User: How does this 74-residue minibinder sit on its target, a DUF1579 domain-containing protein from a Pseudomonadota bacterium?

Target: MNFLLGKWSGETKTFMGPDVPPQMGTIDVEFKEIIDGHFVEQKYSATLDGKPHVGQCIFGKDERSSEATAYWMDSFHTGAAAISFRGPLQDNALSVNGLWYAGDEQWGWRMDLKPGAGKTLELRHFIVTPGGEEALAIEGILKKA

Starting design: HGGRMKKFWALVFYAYKDDDGDVVYDTTSVVLSVPEEVESPDWEALIMDALKELHDDNESLEILDYFIPRKKKR

In silico complex, binder last:
């Protein structure tokens, strides 16, 4: 997960609906090693339509499965709880999925992180409906700060 | 005008004050019905109406974020 490390910033697009222009926002994020390098902590401050929010995600690796793990807390999207994620980990990419209940229905959330062109970090979040359909929710192309 | 309705999932992140005055942060999903002829629905207004129905017209309801995936179908 060394491709994540450091401070990054950029603009975000949030895709709220099919007939809604993307909402523009900003994000400042730092990824750093914690707990003797066993985990990578993501901490961020962001805006959505001018409204600030903050979050934290702790990334790990399950050595038995070679999967990435993540534990996400966000002031807008998780309340006072956290969502647990797992998924593929490659040398230069991770893609983790989590499930939770929104009301009576189970929804999915996917986080994709990978290097982009020109020393950028590409961040994409997807929602998965109870029917299994996936939609891009948030996209950021971030540069080293 | 007895036109056809389209249905959409809405994933909603929101806050409200409960009966004890404590702020609660929650996530829900609702199905929104929109007349087919409407091109640009007021998604926030539709969502707020749905939240008020769920929460007995609670006046403290606040939408933090929401997502309308393309279509509701299983």
């Amino acid at each position: 997960m060394n491709f994540l490390l450091g401070k990054w910033s950029g603009e975000t697009k949030t895709f709220m609906g099919p007939d809604v222009p993307p909402q523009m926002g900003t994000i400042d994020v730092e990824f750093k090693e914690i707990i003797d390098g066993h985990f990578v902590e993501q901490k961020y401050s962001a805006t959505l339509d001018g409204k600030p929010h903050v979050g934290q995600c702790i990334f790990g690796k399950d050595e038995r499965s070679s999967e990435a793990t993540a534990y996400w807390m966000d002031s807008f999207h998780t309340g006072a709880a956290a969502i647990s994620f797992r998924g593929p980990l490659q040398d230069n990419a991770l893609s983790v999925n989590g499930l939770w209940y929104a009301g009576d229905e189970q929804w999915g959330w996917r986080m994709d992180l990978k290097p982009g062109a020109g020393k950028t970090l590409e961040l994409r979040h997807f929602i998965v409906t109870p029917g299994g359909e996936e939609a891009l929710a948030i996209e950021g192309i971030l540069k080293k700060a | 005008h007895g036109g056809r309705m389209k249905k959409f999932w809405a994933l909603v992140f929101y806050a409200y004050k409960d009966d004890d005055g404590d702020v609660v942060y929650d996530t829900t999903s609702v199905v929104l019905s929109v007349p087919e002829e409407v091109e640009s629905p007021d998604w926030e207004a539709l969502i707020m109406d749905a939240l008020k129905e769920l929460h007995d017209d609670n006046e403290s309801l606040e939408i933090l974020d929401y997502f309308i995936p393309r279509k509701k179908k299983r």

Reply: It lays three strands against the target. The first sets W9 and L11 against target W107, and F13 against target H77, W100 and W109. The second meets target G79, A102 and W107. On the third, F67 reaches target W109 and I127, while I68 hydrogen-bonds to target M16, backbone to backbone. All structures and binding effects here are computed, not measured.

User: What does S29A do as a first step?

Reply: Predicted binding hardly changes, so the starting design remains the baseline. On the second strand, alanine still touches target W107 but loses serine's hydrogen bond to it and the contact with target A102. Both seem dispensable.

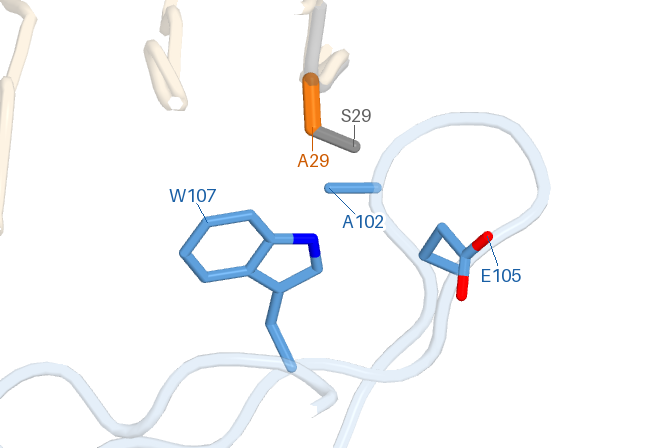
S29A beside target A102, E105 and W107, with the old side chain gray, the new one orange and target residues blue. The close-ups each come from a single predicted structure, whose polar contacts are dashed; only those that persist from model to model count as bonds in the text.

User: And F67Y?

Reply: The calculation strongly disfavors it. Phenylalanine nestles among target T14, W109, I127, A137 and I138, whereas the variant cannot be placed reliably. The added hydroxyl may be hard to accommodate in this version of the binder.

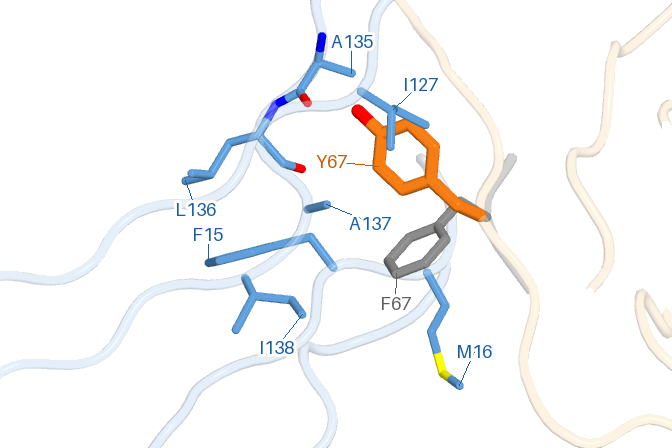
F67Y overlaid on the baseline pose, near target I127, A137 and I138.

User: What about L11E?

Reply: It is predicted to destabilize the complex severely. Leucine rests against target W107, and with glutamate no convincing arrangement emerges, probably because burying a charge beside that ring is costly.

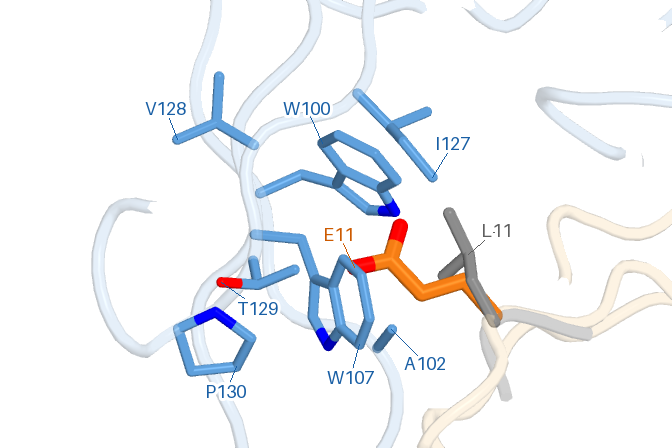
L11E overlaid on the baseline pose, near target W100, W107 and I127.

User: How does T27F fare?

Reply: It is predicted to impair binding greatly. This second-strand threonine meets target A102, and the variant has no dependable pose. A phenyl ring may be too bulky here.

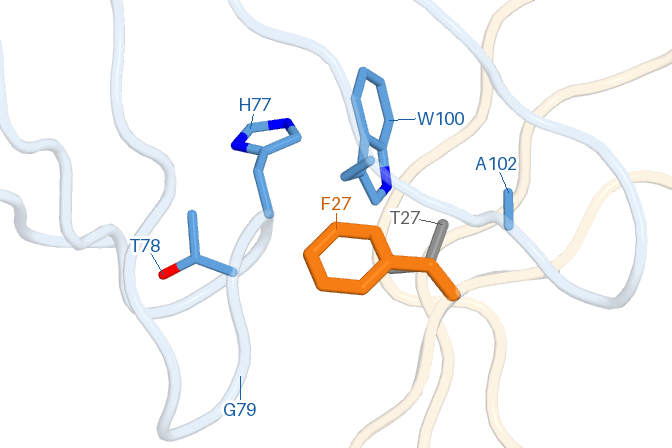
T27F overlaid on the baseline pose, near target W100 and A102.

User: What happens with P69I?

Reply: The calculation favors it, and it enters the baseline. Proline touches target W107, I127 and T129, while isoleucine stays against T129 and leaves W107. Binder W9 and the K72 backbone gain hydrogen bonds to target E133, and binder F67 reaches target F15, though binder F13 loses target W100. Removing proline's constraint may let the end of the third strand settle better.

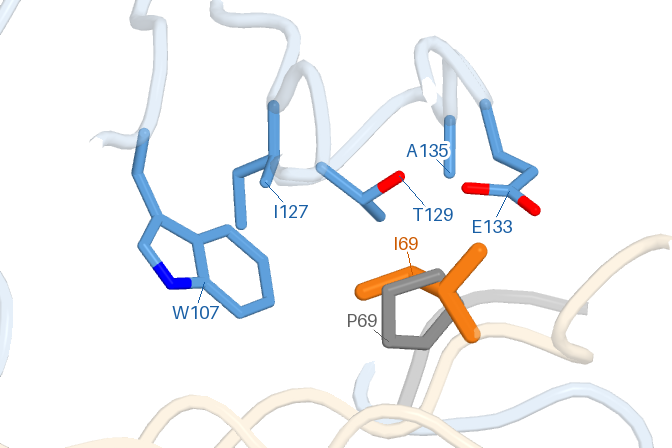
P69I with target W107, I127, T129 and E133.

User: And A45G+D65T+F67Y+I68V?

Reply: Together they are predicted to stabilize the complex, and all carry forward. Binder T65 lies against target F76 and H77, replacing aspartate's contact with target L48 and hydrogen bond to H77. Binder Y67 now hydrogen-bonds to that histidine while keeping most of phenylalanine's contacts. V68 preserves the backbone bond to target M16, and helix position 45 makes no lasting contact either way. Binder F8, L11 and F13 pick up target P18, W109 and W100, respectively.

Since F67Y alone is disfavored in the starting design, context evidently matters. Perhaps D65T frees the histidine for tyrosine, but no single substitution can take the credit.

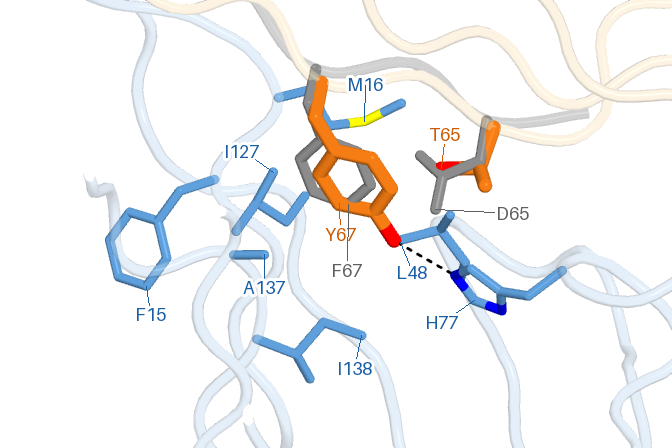
F67Y and D65T with target L48, H77, I127 and A137.

User: What comes of W9M+A10I+S29V+V68F?

Reply: This step is heavily disfavored by the calculation. Binder W9 touches target E105, W107, T129 and P130 and hydrogen-bonds to E133; methionine holds none of these. Binder I10 makes no lasting contact, and V29 keeps only a contact with target W107. F68 retains the backbone bond and spreads across target M16, G17 and P18. Losing tryptophan is a plausible cause, though it is not isolated.

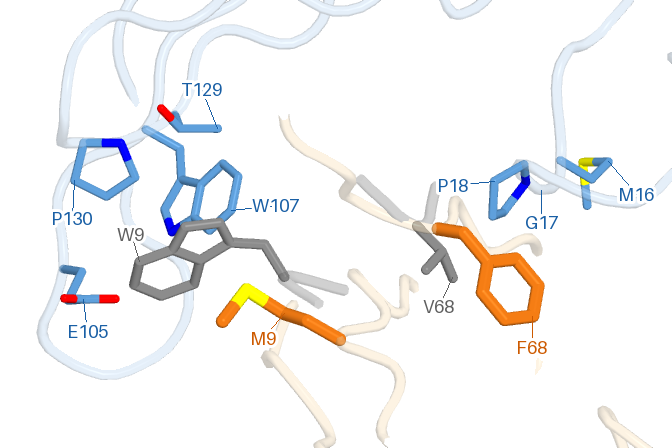
V68F and W9M with target M16, P18, W107 and P130.

User: What about A10L?

Reply: It is predicted to impair binding. Either side chain only grazes target W107 from the first strand, so direct contacts do not explain the result. The effect may be indirect, as binder W9, L11 and S29 lose target E105, W109 and A102, respectively.

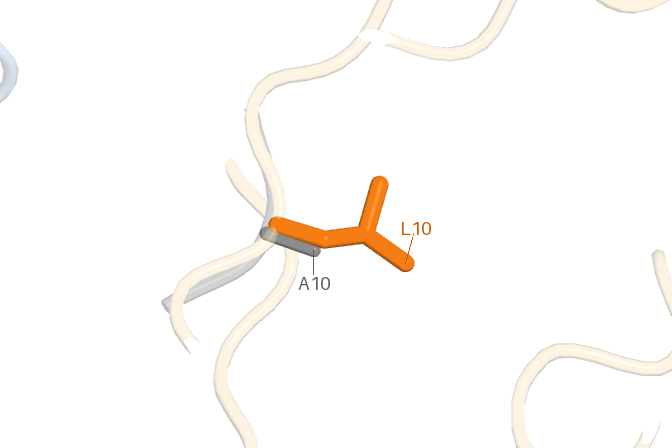
A10L, with no target residue close enough to draw.

User: And E39K?

Reply: The calculation is essentially indifferent, and the baseline stands. Neither residue steadily touches the target from this loop, which probably explains why reversing the charge matters little.

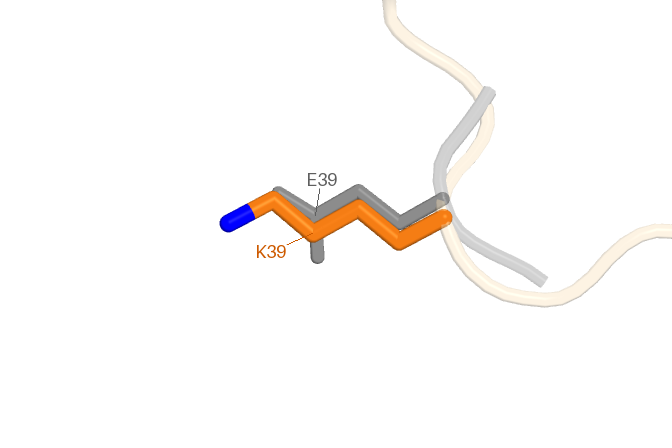
E39K, with no target residue near enough to show.

User: What does Y67P do?

Reply: It is predicted to destabilize the complex sharply. Of tyrosine's partners, proline keeps only target I127, and the hydrogen bond to target H77 disappears. Proline probably leaves space unfilled and strains the strand. New contacts from binder W43 and T65 apparently cannot compensate.

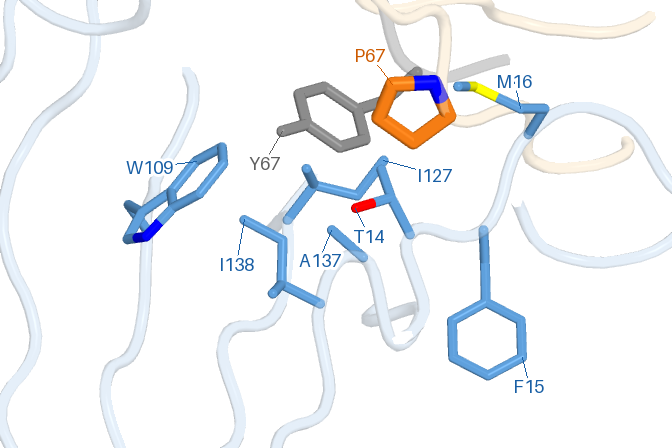
Y67P with target T14, W109, I127 and A137.

User: How about Y25A?

Reply: Predicted binding stays about level, and the baseline keeps tyrosine. Its ring leans on target G79 from the second strand, while alanine scarcely reaches it, suggesting that this contact contributes little.

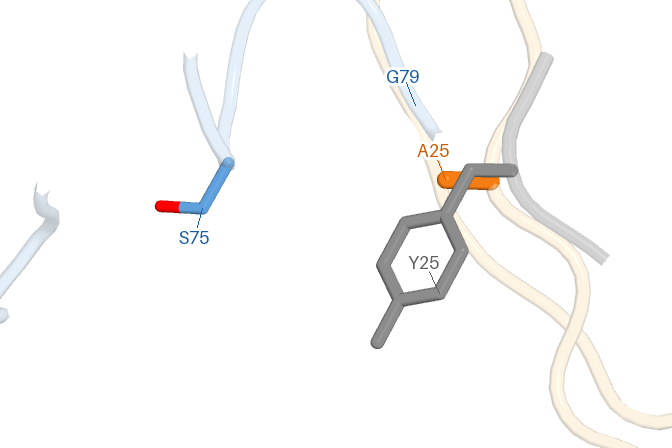
Y25A with target S75 and G79.

User: And F13N?

Reply: It is roughly neutral in the calculation and is not adopted. Asparagine keeps contact with target H77 and W100 but loses W109, while binder L11 shifts from target W109 to W100. An aromatic ring seems optional here.

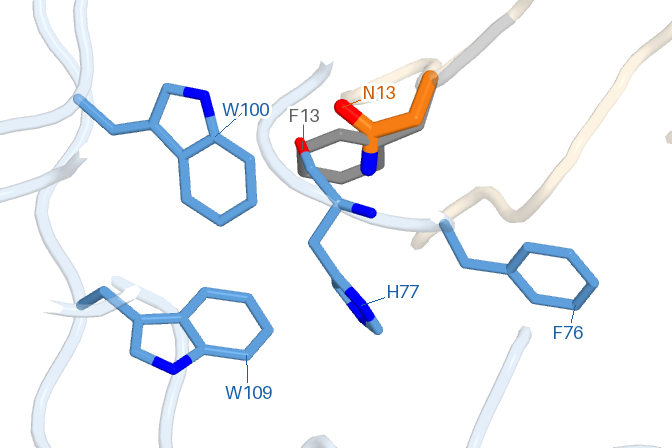
F13N with target H77, W100 and W109.

User: What follows from F13H+S29I+E62A+Y67L?

Reply: The calculation strongly disfavors the combination, which yields no reliable pose. Isoleucine and leucine cannot reproduce the hydrogen bonds from binder S29 and Y67 to target W107 and H77. Histidine changes the ring beside target W100, while binder E62 has no steady contact to lose. Given Y67P, losing tyrosine is a suspect, but the effects cannot be separated.

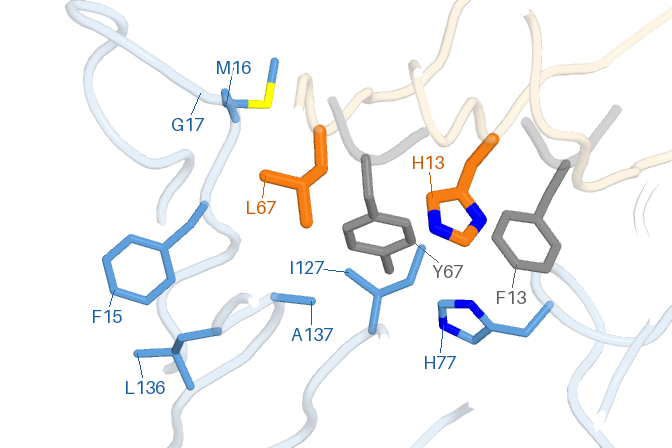
Y67L and F13H with target H77, I127 and A137.

User: And W9H+A10L+L11D+K71F?

Reply: These are predicted to impair binding severely, leaving no credible placement. Aspartate puts a charge where leucine meets target W107, W109 and I127, echoing L11E. Histidine also shrinks the ring at position 9, and A10L is unfavorable alone, so the blame may be shared. Binder loop residue K71 only brushes target E133 beforehand.

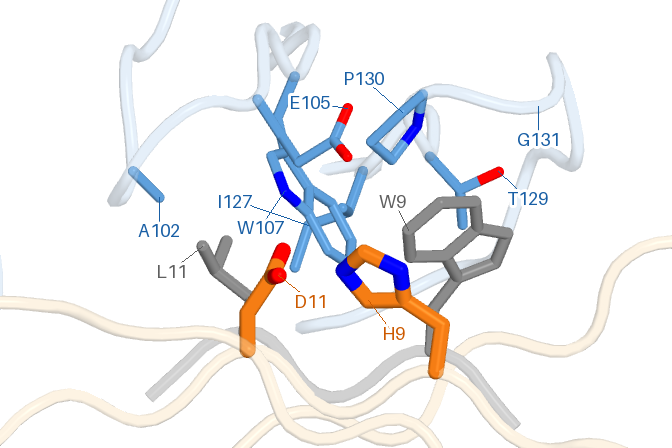
W9H and L11D overlaid on the baseline pose, near target W107, I127 and P130.

User: How does W9Y+E39D+I69R+K71R compare?

Reply: It is predicted to destabilize the complex. Binder Y9 loses target E105 and the E133 hydrogen bond but reaches G131. Binder R69 keeps isoleucine's contacts and adds hydrogen bonds to the target backbone at F15, M16 and L136. Neither D39 nor R71 engages the target steadily. Binder L11 and F13 both lose target W109, so weaker nonpolar packing may outweigh the new bonds.

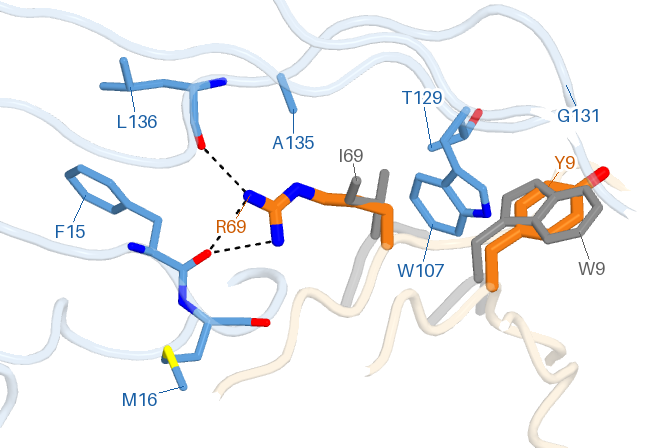
I69R and W9Y with target F15, M16, W107 and L136.

User: What about F13D?

Reply: This substitution is strongly disfavored by the calculation. Aspartate hydrogen-bonds to target H77 but gives up target W100 and W109. Because the similarly sized asparagine is tolerated, charge is the likelier problem than ring loss.

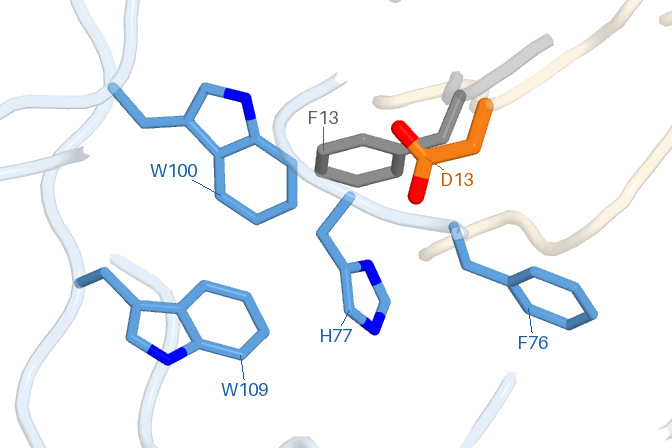
F13D with target H77, W100 and W109.

User: And Y25E?

Reply: It is predicted to impair binding. Glutamate leaves target G79 and just skims S75. Binder L11 and F13 lose target W109, and binder L64 loses target F76. With alanine tolerated here, the acidic group may be unsettling the sheet's fit.

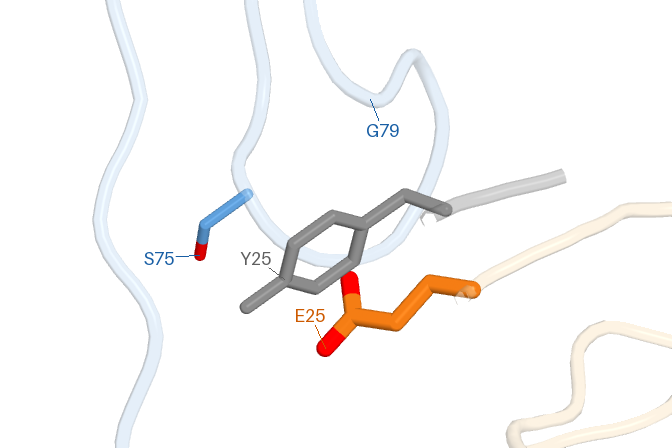
Y25E with target S75 and G79.

User: Which design comes out best, and what does this target want?

Reply: The best carries A45G+D65T+F67Y+I68V+P69I. It is predicted to bind far better than the start, with a confidently modelled interface.

Final design: HGGRMKKFWALVFYAYKDDDGDVVYDTTSVVLSVPEEVESPDWEGLIMDALKELHDDNESLEILTYYVIRKKKR

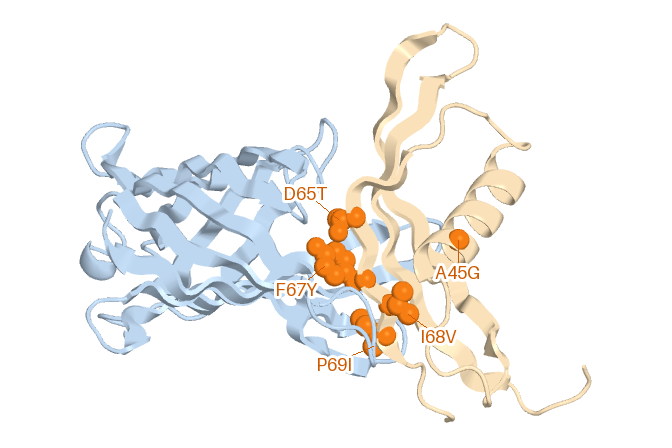
The final complex, with the target pale blue, the binder pale orange and side chains that differ from the start as orange spheres.

The predictions favor a largely nonpolar sheet face over target W100, W107, W109 and I127. On the binder's first strand, that means leucine at 11, an uncharged residue at 13 and probably tryptophan at 9, although it is only replaced in combinations. On the third, they favor an aromatic ring at 67, a backbone at 68 that pairs with target M16, and isoleucine over proline at 69. Tyrosine at 67, bonded to target H77, is favored only alongside the other retained substitutions.

Binder positions 25 and 29 tolerate alanine, and 39 tolerates lysine. The predictions argue against acidic residues at 11, 13 and 25, added bulk at 10 and 27, and proline at 67.